A minibinder against a DUF4440 domain-containing protein

The target, a DUF4440 domain-containing protein from Actinomycetes, has the sequence: MRENDEVGQVLELERQLQRAETRRDRSRLVALLADDFVEIGASGVVWTKQSILELLGGESTADGIIEVHDLSGRILDVGVVLVQWTSRRSGRRARRSSIWRRTSDGWELVHHQGTPVVDGPPDRTG

The starting binder, of 78 residues, has the sequence: SELVEKLRRLVEEAERKHRELLAKVQAGKATPETYRLLRIYDEDIVYFKQILERAGEVDDEELRRIIEEAANLVAIPV

In silico complex, binder last:
């Protein structure tokens, strides 16, 4: 029961992080991202907490809504949860994983990585 | 094909501009627009490269639309 509560809490945090209002809220982002946070970008570029805060600060409504699909989580160890999900944004999909770590006040995101995917059958029009 | 080769050249140009954007971040000269473009370039380059790998599964009309997207991206001053 307590473990299910923790996974559920982390999944909700992952969903919140994808909402535009959270991504525009710098103080909220600072609270959610670990000081040692790292994201590996689609091209292999490594982003730190500071550079991710600047990336998100540059987002606009024209960038589209991030849809969260197939969201799941599992406990890897005490206070460590792995989250996996599929994003869709402006017709493009990516498979994503996140690692969350428990703190005294809640949870913080330590690692994120997404891999863009292109799939589906060839178009039959002709 | 001609369309595939055109997309390949646009991807190479996008990669050059991506490096310019990264250099601005590393030099402490980035603006909010720099970071916005950097994210778009980072994701779009991978997407365009994946399309190049599967070009035989993408019809010409879709390729032309993707080429237009890539051309519009690289036209933005960085």
């Amino acid at each position: 029961m307590r473990e299910n509560d923790e996974v559920g809490q982390v999944l909700e945090l992952e969903r919140q992080l994808q909402r535009a209002e959270t991504r525009r809220d710098r103080s909220r982002l600072v609270a959610l991202l670990a000081d040692d946070f790292v994201e590996i970008g689609a091209s292999g570029v490594v982003w730190t907490k500071q550079s991710i805060l600047e990336l998100l600060g540059g987002e606009s409504t024209a960038d589209g809504i991030i849809e969260v699909h197939d969201l799941s989580g599992r406990i890897l160890d005490v206070g460590v949860v792995l989250v996996q999900w599929t994003s869709r944004r402006s017709g493009r999909r990516a498979r994503r994983s996140s690692i969350w770590r428990r703190t005294s006040d809640g949870w913080e995101l330590v690692h994120h990585q997404g891999t863009p995917v292109v799939d589906g059958p060839p178009d039959r029009t002709g | 094909s001609e369309l595939v080769e055109k997309l390949r050249r646009l991807v190479e140009e996008a990669e050059r501009k991506h490096r310019e954007l990264l250099a601005k971040v590393q030099a402490g000269k980035a603006t909010p627009e720099t970071y916005r473009l950097l994210r778009i370039y980072d994701e779009d380059i991978v997407y365009f490269k994946q399309i190049l790998e599967r070009a035989g599964e993408v019809d010409d009309e879709e390729l032309r639309r993707i080429i237009e997207e890539a051309a519009n991206l690289v036209a933005i001053p960085v």

The site on the target combines a strand surface around Trp47, a helix bearing Glu54 and Leu55, a loop at Ala42 and Ser43, and a flank formed by Arg92, Pro116 and Val118. The binder meets it mainly with its second helix. All structures and binding outcomes here are computational predictions, not measured results. Each step mutates the parent, the best binder so far.

With proline 32 to methionine, aspartate 42 to asparagine and phenylalanine 48 to tyrosine, affinity is expected to fall. The variant has no reliable bound structure. The binder's Pro32 and Phe48 only graze the target, whereas its Asp42 hydrogen-bonds to the target's Ala42 backbone and Ser43, making the lost carboxylate the likeliest cause.

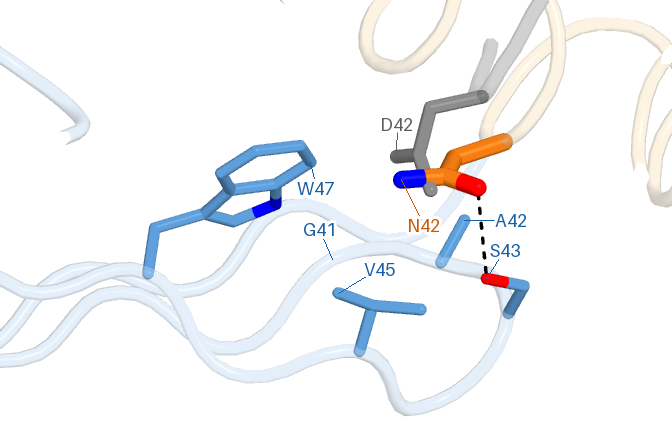
Aspartate 42 to asparagine near the target's Ala42 and Ser43, with the old side chain gray, the new one orange and target residues blue. These views use one predicted model apiece and draw its polar contacts as dashes; some don't hold up in repeat predictions, and the text doesn't count them.

Computationally, the binder carrying tyrosine 47 to glutamate binds comparably to the parent, which stays. The ring lies against the target's Arg92 and Val118; glutamate gives up Val118 but forms a salt bridge with Arg92, apparently an even trade.

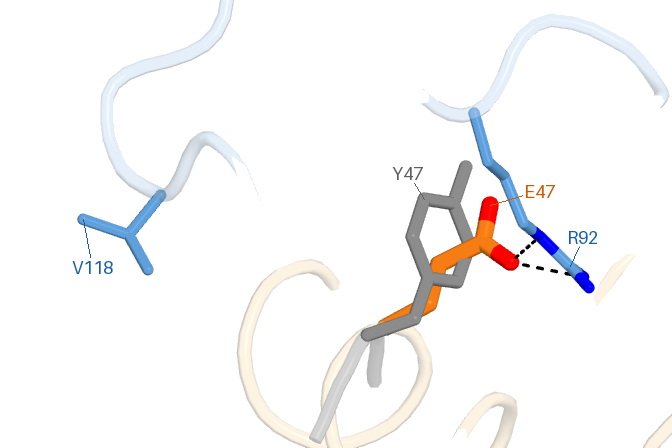
Tyrosine 47 to glutamate, with the target's Arg92 and Val118.

For the variant with tyrosine 35 to phenylalanine, arginine 36 to serine and tyrosine 47 to aspartate, predicted binding is worse. No dependable pose emerges to separate the effects. The mutations strip the hydroxyl from a ring resting on the target's Glu54 and Leu55, shorten a peripheral side chain, and remove the ring beside the target's Arg92.

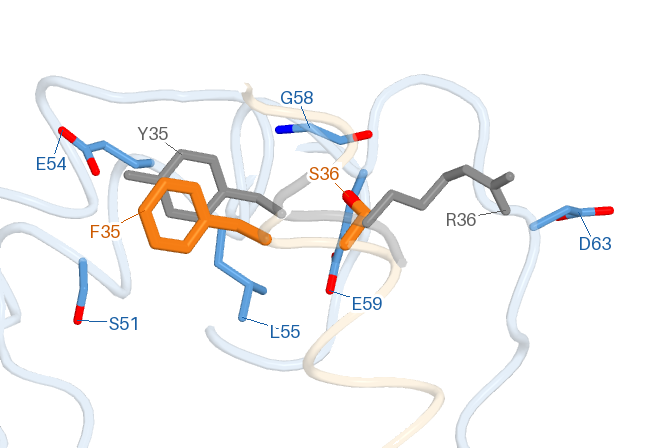
Tyrosine 35 to phenylalanine and arginine 36 to serine, with the target's Glu54, Leu55 and Asp63.

Given tyrosine 35 to phenylalanine, aspartate 42 to asparagine, glutamate 43 to leucine and glutamate 57 to alanine, modelled affinity drops. Placement is again uncertain. Both glutamates are marginal to the interface, so suspicion falls on binder positions 35 and 42.

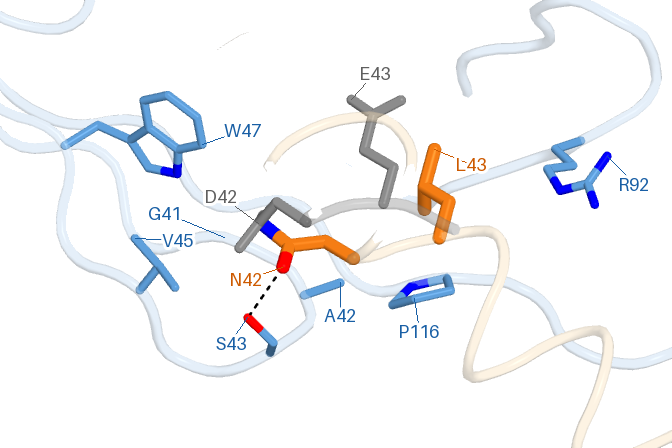
Aspartate 42 to asparagine and glutamate 43 to leucine, with the target's Ala42, Ser43 and Arg92.

The binder carrying arginine 39 to lysine, aspartate 44 to asparagine, glutamine 50 to tyrosine and glutamate 57 to alanine is computed to bind about as well as the parent, which is retained. Lysine keeps contact with the target's Leu55, adds Trp47 and pairs with Glu39. Meanwhile the salt bridge from position 44 to the target's Arg92 becomes a hydrogen bond, and position 50 loses its bond to the target's Pro116 backbone. Gains and losses may cancel.

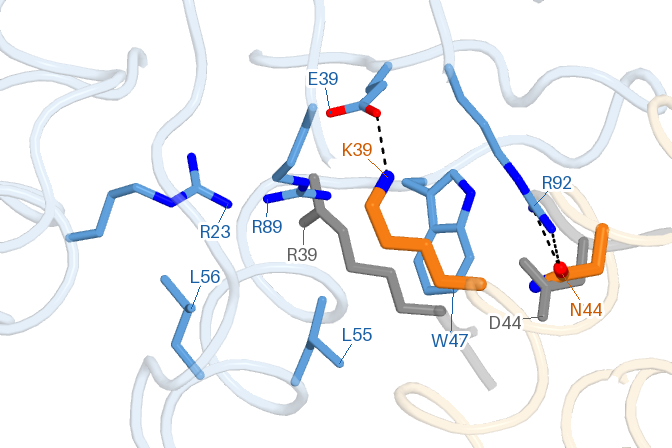
Arginine 39 to lysine and aspartate 44 to asparagine, with the target's Glu39, Trp47, Leu55 and Arg92.

With leucine 38 to arginine, glutamate 57 to histidine, aspartate 59 to arginine and glutamate 69 to aspartate, predicted binding hardly changes, and the parent stands. Position 38 loosens its hold on the target's Trp47, but the shorter acid at 69 still reaches the target's Arg92, and the binder's Glu43 gains a salt bridge to the target's Arg96, perhaps compensating.

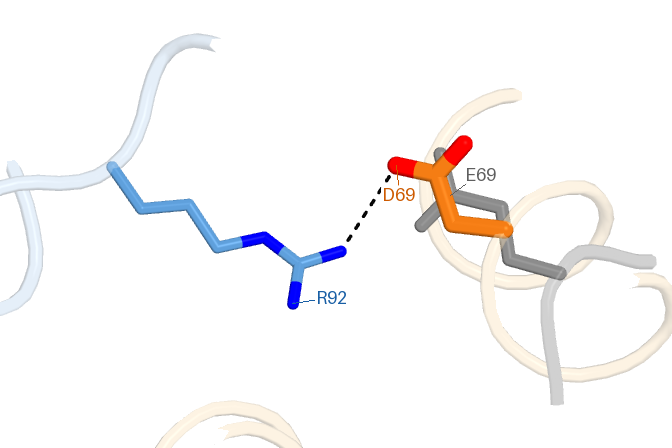
Glutamate 69 to aspartate, with the target's Arg92.

After leucine 22 to histidine, glutamate 43 to aspartate, tyrosine 47 to glutamine and glutamate 69 to aspartate, affinity is predicted to decrease. The model cannot place this variant reliably. Three mutations affect residues near the target's Arg92 or Arg96, and the other puts a polar ring where leucine brushes the target's Val45; the cause remains unresolved.

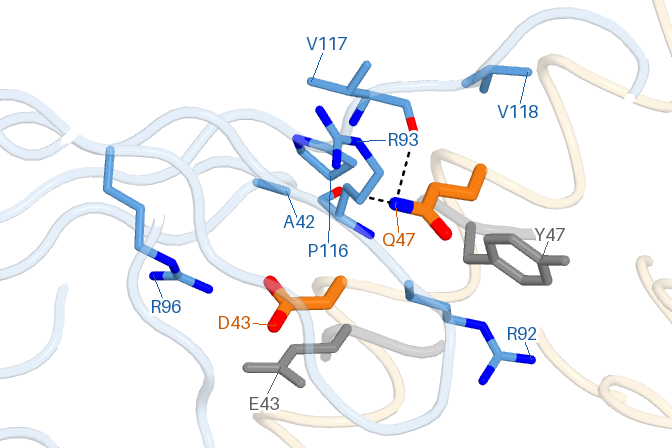
Tyrosine 47 to glutamine and glutamate 43 to aspartate, with the target's Arg92, Arg96 and Val118.

Computationally, the binder carrying glutamate 43 to aspartate, aspartate 44 to glutamate and glutamine 50 to methionine binds more favorably, and it becomes the parent. Position 43 stays marginal and 44 keeps its salt bridge to the target's Arg92. Methionine exchanges a backbone hydrogen bond for packing against the target's Pro116 alongside Val118. A flexible nonpolar chain plausibly suits that patch, though its contribution is not isolated.

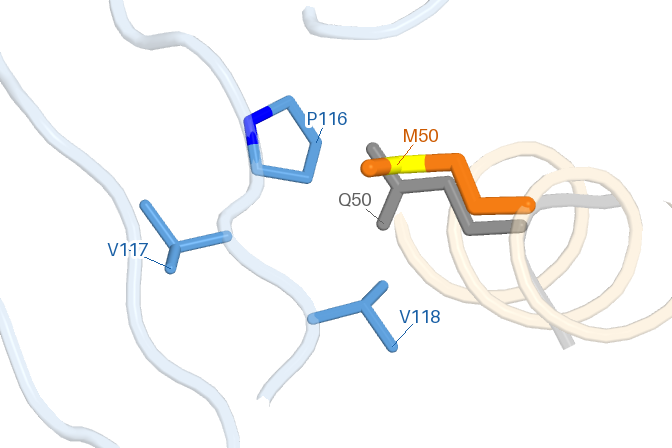
Glutamine 50 to methionine, with the target's Pro116 and Val118.

For the variant with aspartate 42 to serine, aspartate 59 to glutamine and glutamate 69 to arginine, the modelled interface is weaker. Serine scarcely reaches the target's Ser43, and the hydrogen bonds to that loop vanish. Arginine bonds to the target's Ser90 backbone but replaces a salt bridge with a positive charge beside Arg92. Either change could be costly.

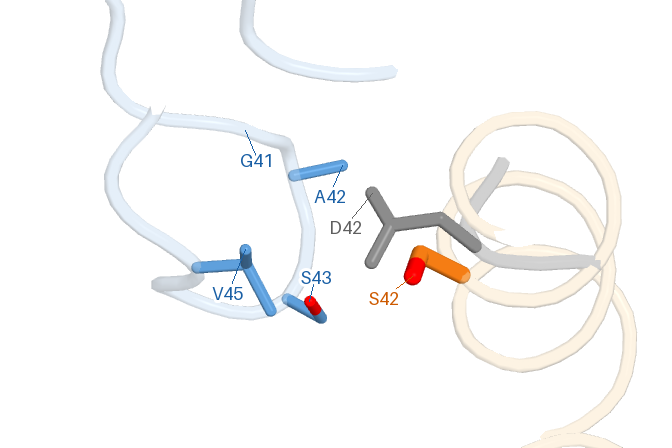
Aspartate 42 to serine, with the target's Ala42 and Ser43.

With histidine 18 to isoleucine, tyrosine 35 to glutamate, arginine 36 to histidine and methionine 50 to tyrosine, predicted affinity falls sharply. No trustworthy pose remains. An acid replaces the ring on the target's Glu54 and Leu55, possibly repelling Glu54, and the arginine that in this parent pairs with the target's Asp63 is gone.

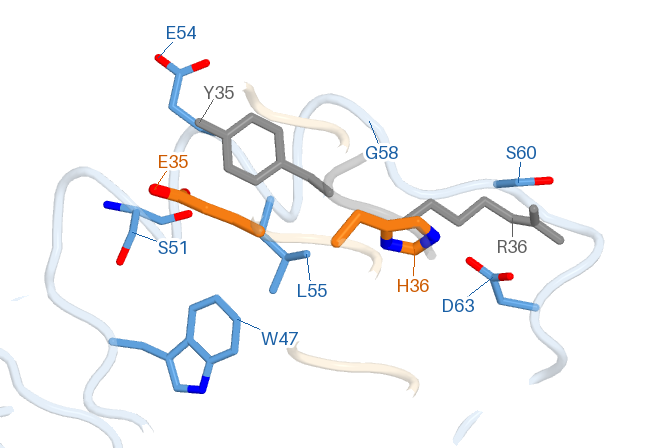
Arginine 36 to histidine and tyrosine 35 to glutamate, with the target's Glu54, Leu55 and Asp63.

The binder carrying valine 46 to arginine, tyrosine 47 to arginine and aspartate 59 to asparagine is computed to bind far less well. It has no settled pose. Valine fits among the target's Ala42, Ser43 and Pro116, where arginine is probably too large, and a positive charge at 47 would face the target's Arg92.

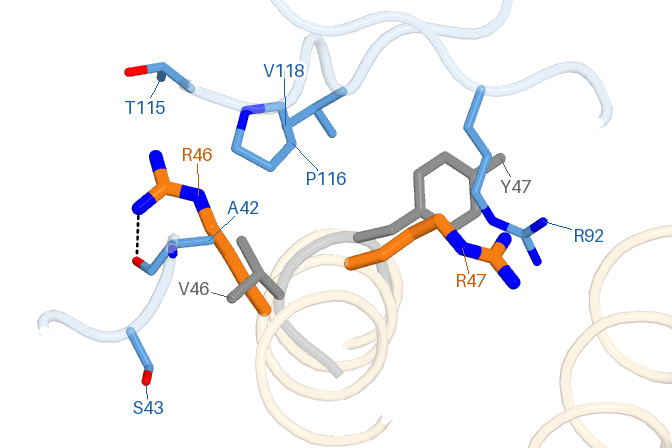
Valine 46 to arginine and tyrosine 47 to arginine, with the target's Ala42, Ser43, Arg92 and Pro116.

For glutamate 20 to lysine with arginine 36 to isoleucine, predicted binding is worse. Position 20 makes no lasting contact in either form. Isoleucine leans on the target's Leu55, giving up arginine's contact with Gly58 and salt bridge to Asp63, but the two mutations cannot be judged separately.

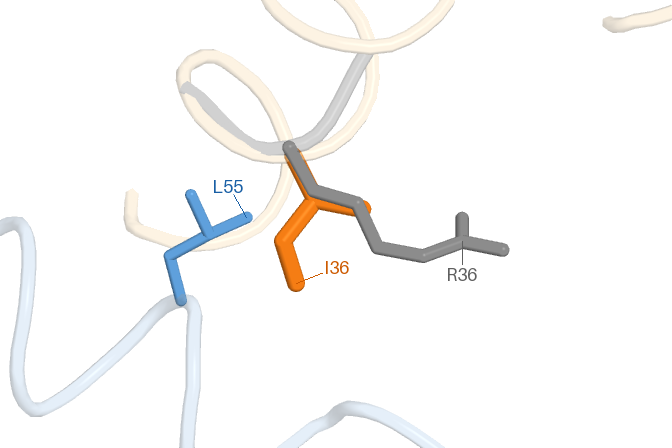
Arginine 36 to isoleucine beside the target's Leu55, with the old binder laid onto the new pose.

Given histidine 18 to methionine, arginine 36 to isoleucine and glutamate 53 to aspartate, affinity is expected to rise, and this becomes the parent. Isoleucine now rests on the target's Gly58, methionine brushes the target's Ser43 and Val45, and the binder's Asp42 nestles against the target's Gly41, Ala42 and Val45. The Asp63 salt bridge thus seems dispensable, and the opposite outcomes with isoleucine presumably reflect the accompanying mutations.

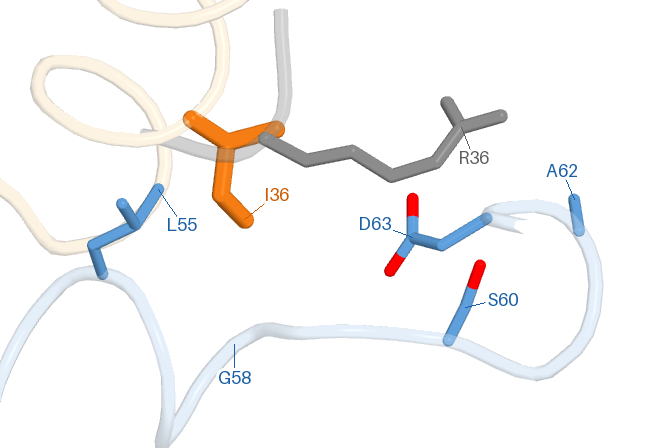
Arginine 36 to isoleucine, with the target's Leu55, Gly58 and Asp63.

Computationally, the binder carrying glutamate 57 to glutamine binds better, and the mutation is carried forward. Neither side chain at this loop position holds a steady target contact. Elsewhere, the binder's Asp42 gains a hydrogen bond to the target's Trp47 and loses packing on the target's Ala42 and Ser43. The effect appears indirect, and the contacts do not explain how it arises.

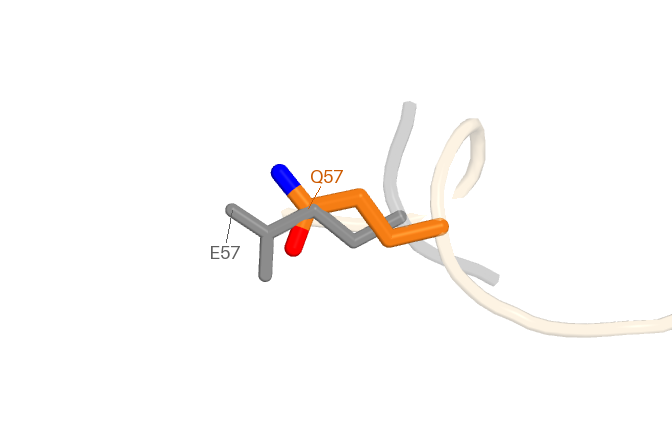
Glutamate 57 to glutamine, with no target residue close enough to be drawn.

For threonine 34 to aspartate with tyrosine 47 to glutamate, the modelled interface improves, and both are kept. Glutamate again bridges to the target's Arg92, while position 34 stays out of contact. In this parent the tyrosine no longer covers the target's Val118, so replacing it may cost less than before. The binder's Asp42 also gains a hydrogen bond between its backbone and that of the target's Ser43.

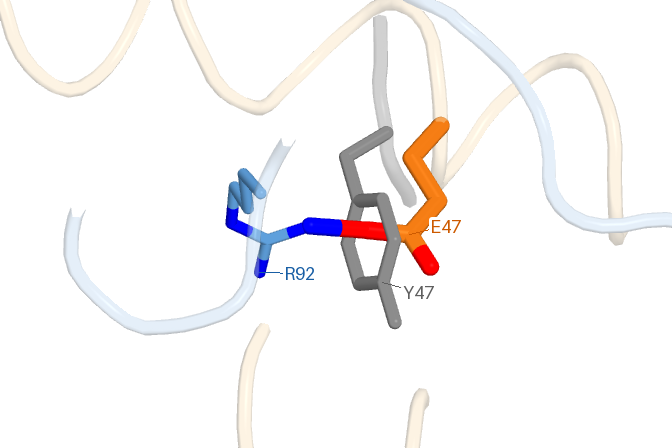
Tyrosine 47 to glutamate, with the target's Arg92.

With lysine 6 to glutamate, glutamate 47 to glutamine, alanine 55 to proline and valine 78 to isoleucine, affinity is predicted to increase, and the variant becomes the parent. Only position 47 touches the target, now lying against Arg92 without a salt bridge. Backbone hydrogen bonds appear from the binder's Asp42 and Val46 to the target's Ser43, replacing another Asp42 bond to that serine. The helix may sit better, but no single mutation can be credited.

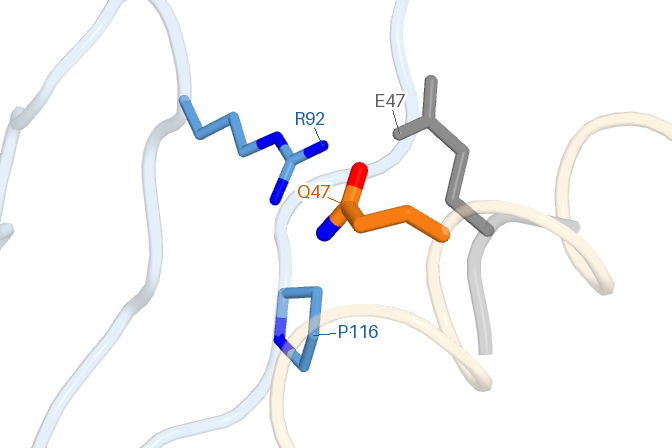
Glutamate 47 to glutamine, with the target's Arg92 and Pro116.

The binder carrying tyrosine 35 to glutamine and aspartate 42 to tyrosine is computed to bind far worse than the parent. No credible pose is found. The ring on the target's Ser51 and Glu54 is lost, and a bulky ring probably cannot fit where aspartate bonds to the target's Ala42, Ser43 and Trp47.

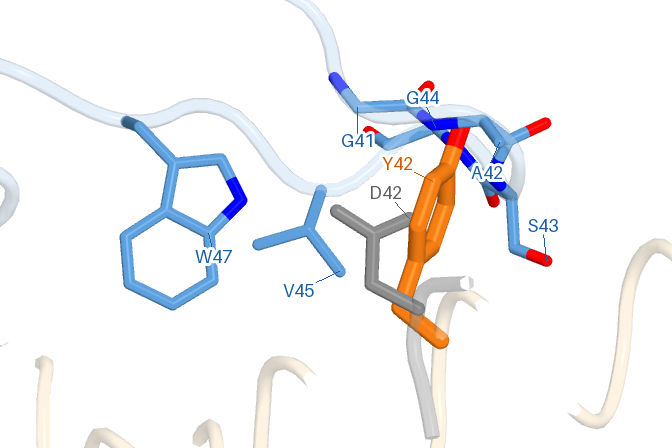
Aspartate 42 to tyrosine near the target's Ala42, Ser43 and Trp47, with the variant laid onto the parent's pose.

The best design overall is the parent that adds Glu6, Gln47, Pro55 and Ile78 to the earlier retained mutations. It has a confidently modelled interface and is predicted to bind far better than the starting binder.

Its sequence is: SELVEELRRLVEEAERKMRELLAKVQAGKATPEDYILLRIYDDEIVQFKMILDRPGQVDDEELRRIIEEAANLVAIPI

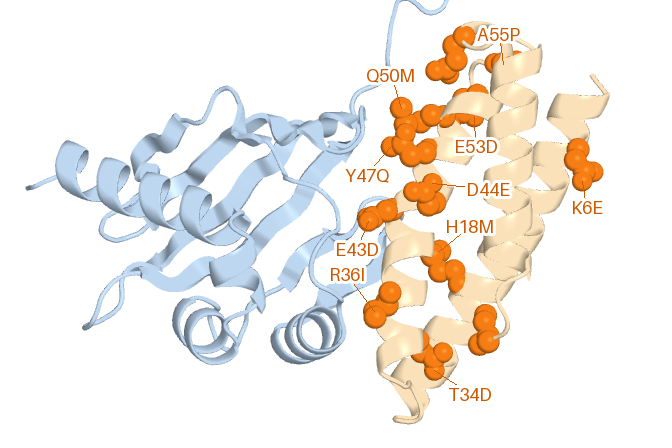
The whole final complex, with the target pale blue, the binder pale orange and side chains that differ from the start as orange spheres.

The predictions favor a binder centred on Asp42, a short acid hydrogen-bonded to the target's Ala42, Ser43 and Trp47, with Tyr35 resting on the target's helix. Every variant that replaces either fares worse in the model, though always alongside other mutations. Binder position 46 appears to need a compact nonpolar side chain, and methionine at 50 suits the target's Val118. The binder's Leu38 and Arg39 cover the target's Trp47, with the positive charge at 39 meeting the target's Glu39.

Facing the target's Arg92, the predictions favor an acid at binder position 44 and accept glutamate or glutamine at 47, depending on the surrounding sequence. The changes to avoid are arginine at 47 or 69, close to that positive charge, large side chains at 42 or 46, and loss of the tyrosine at 35.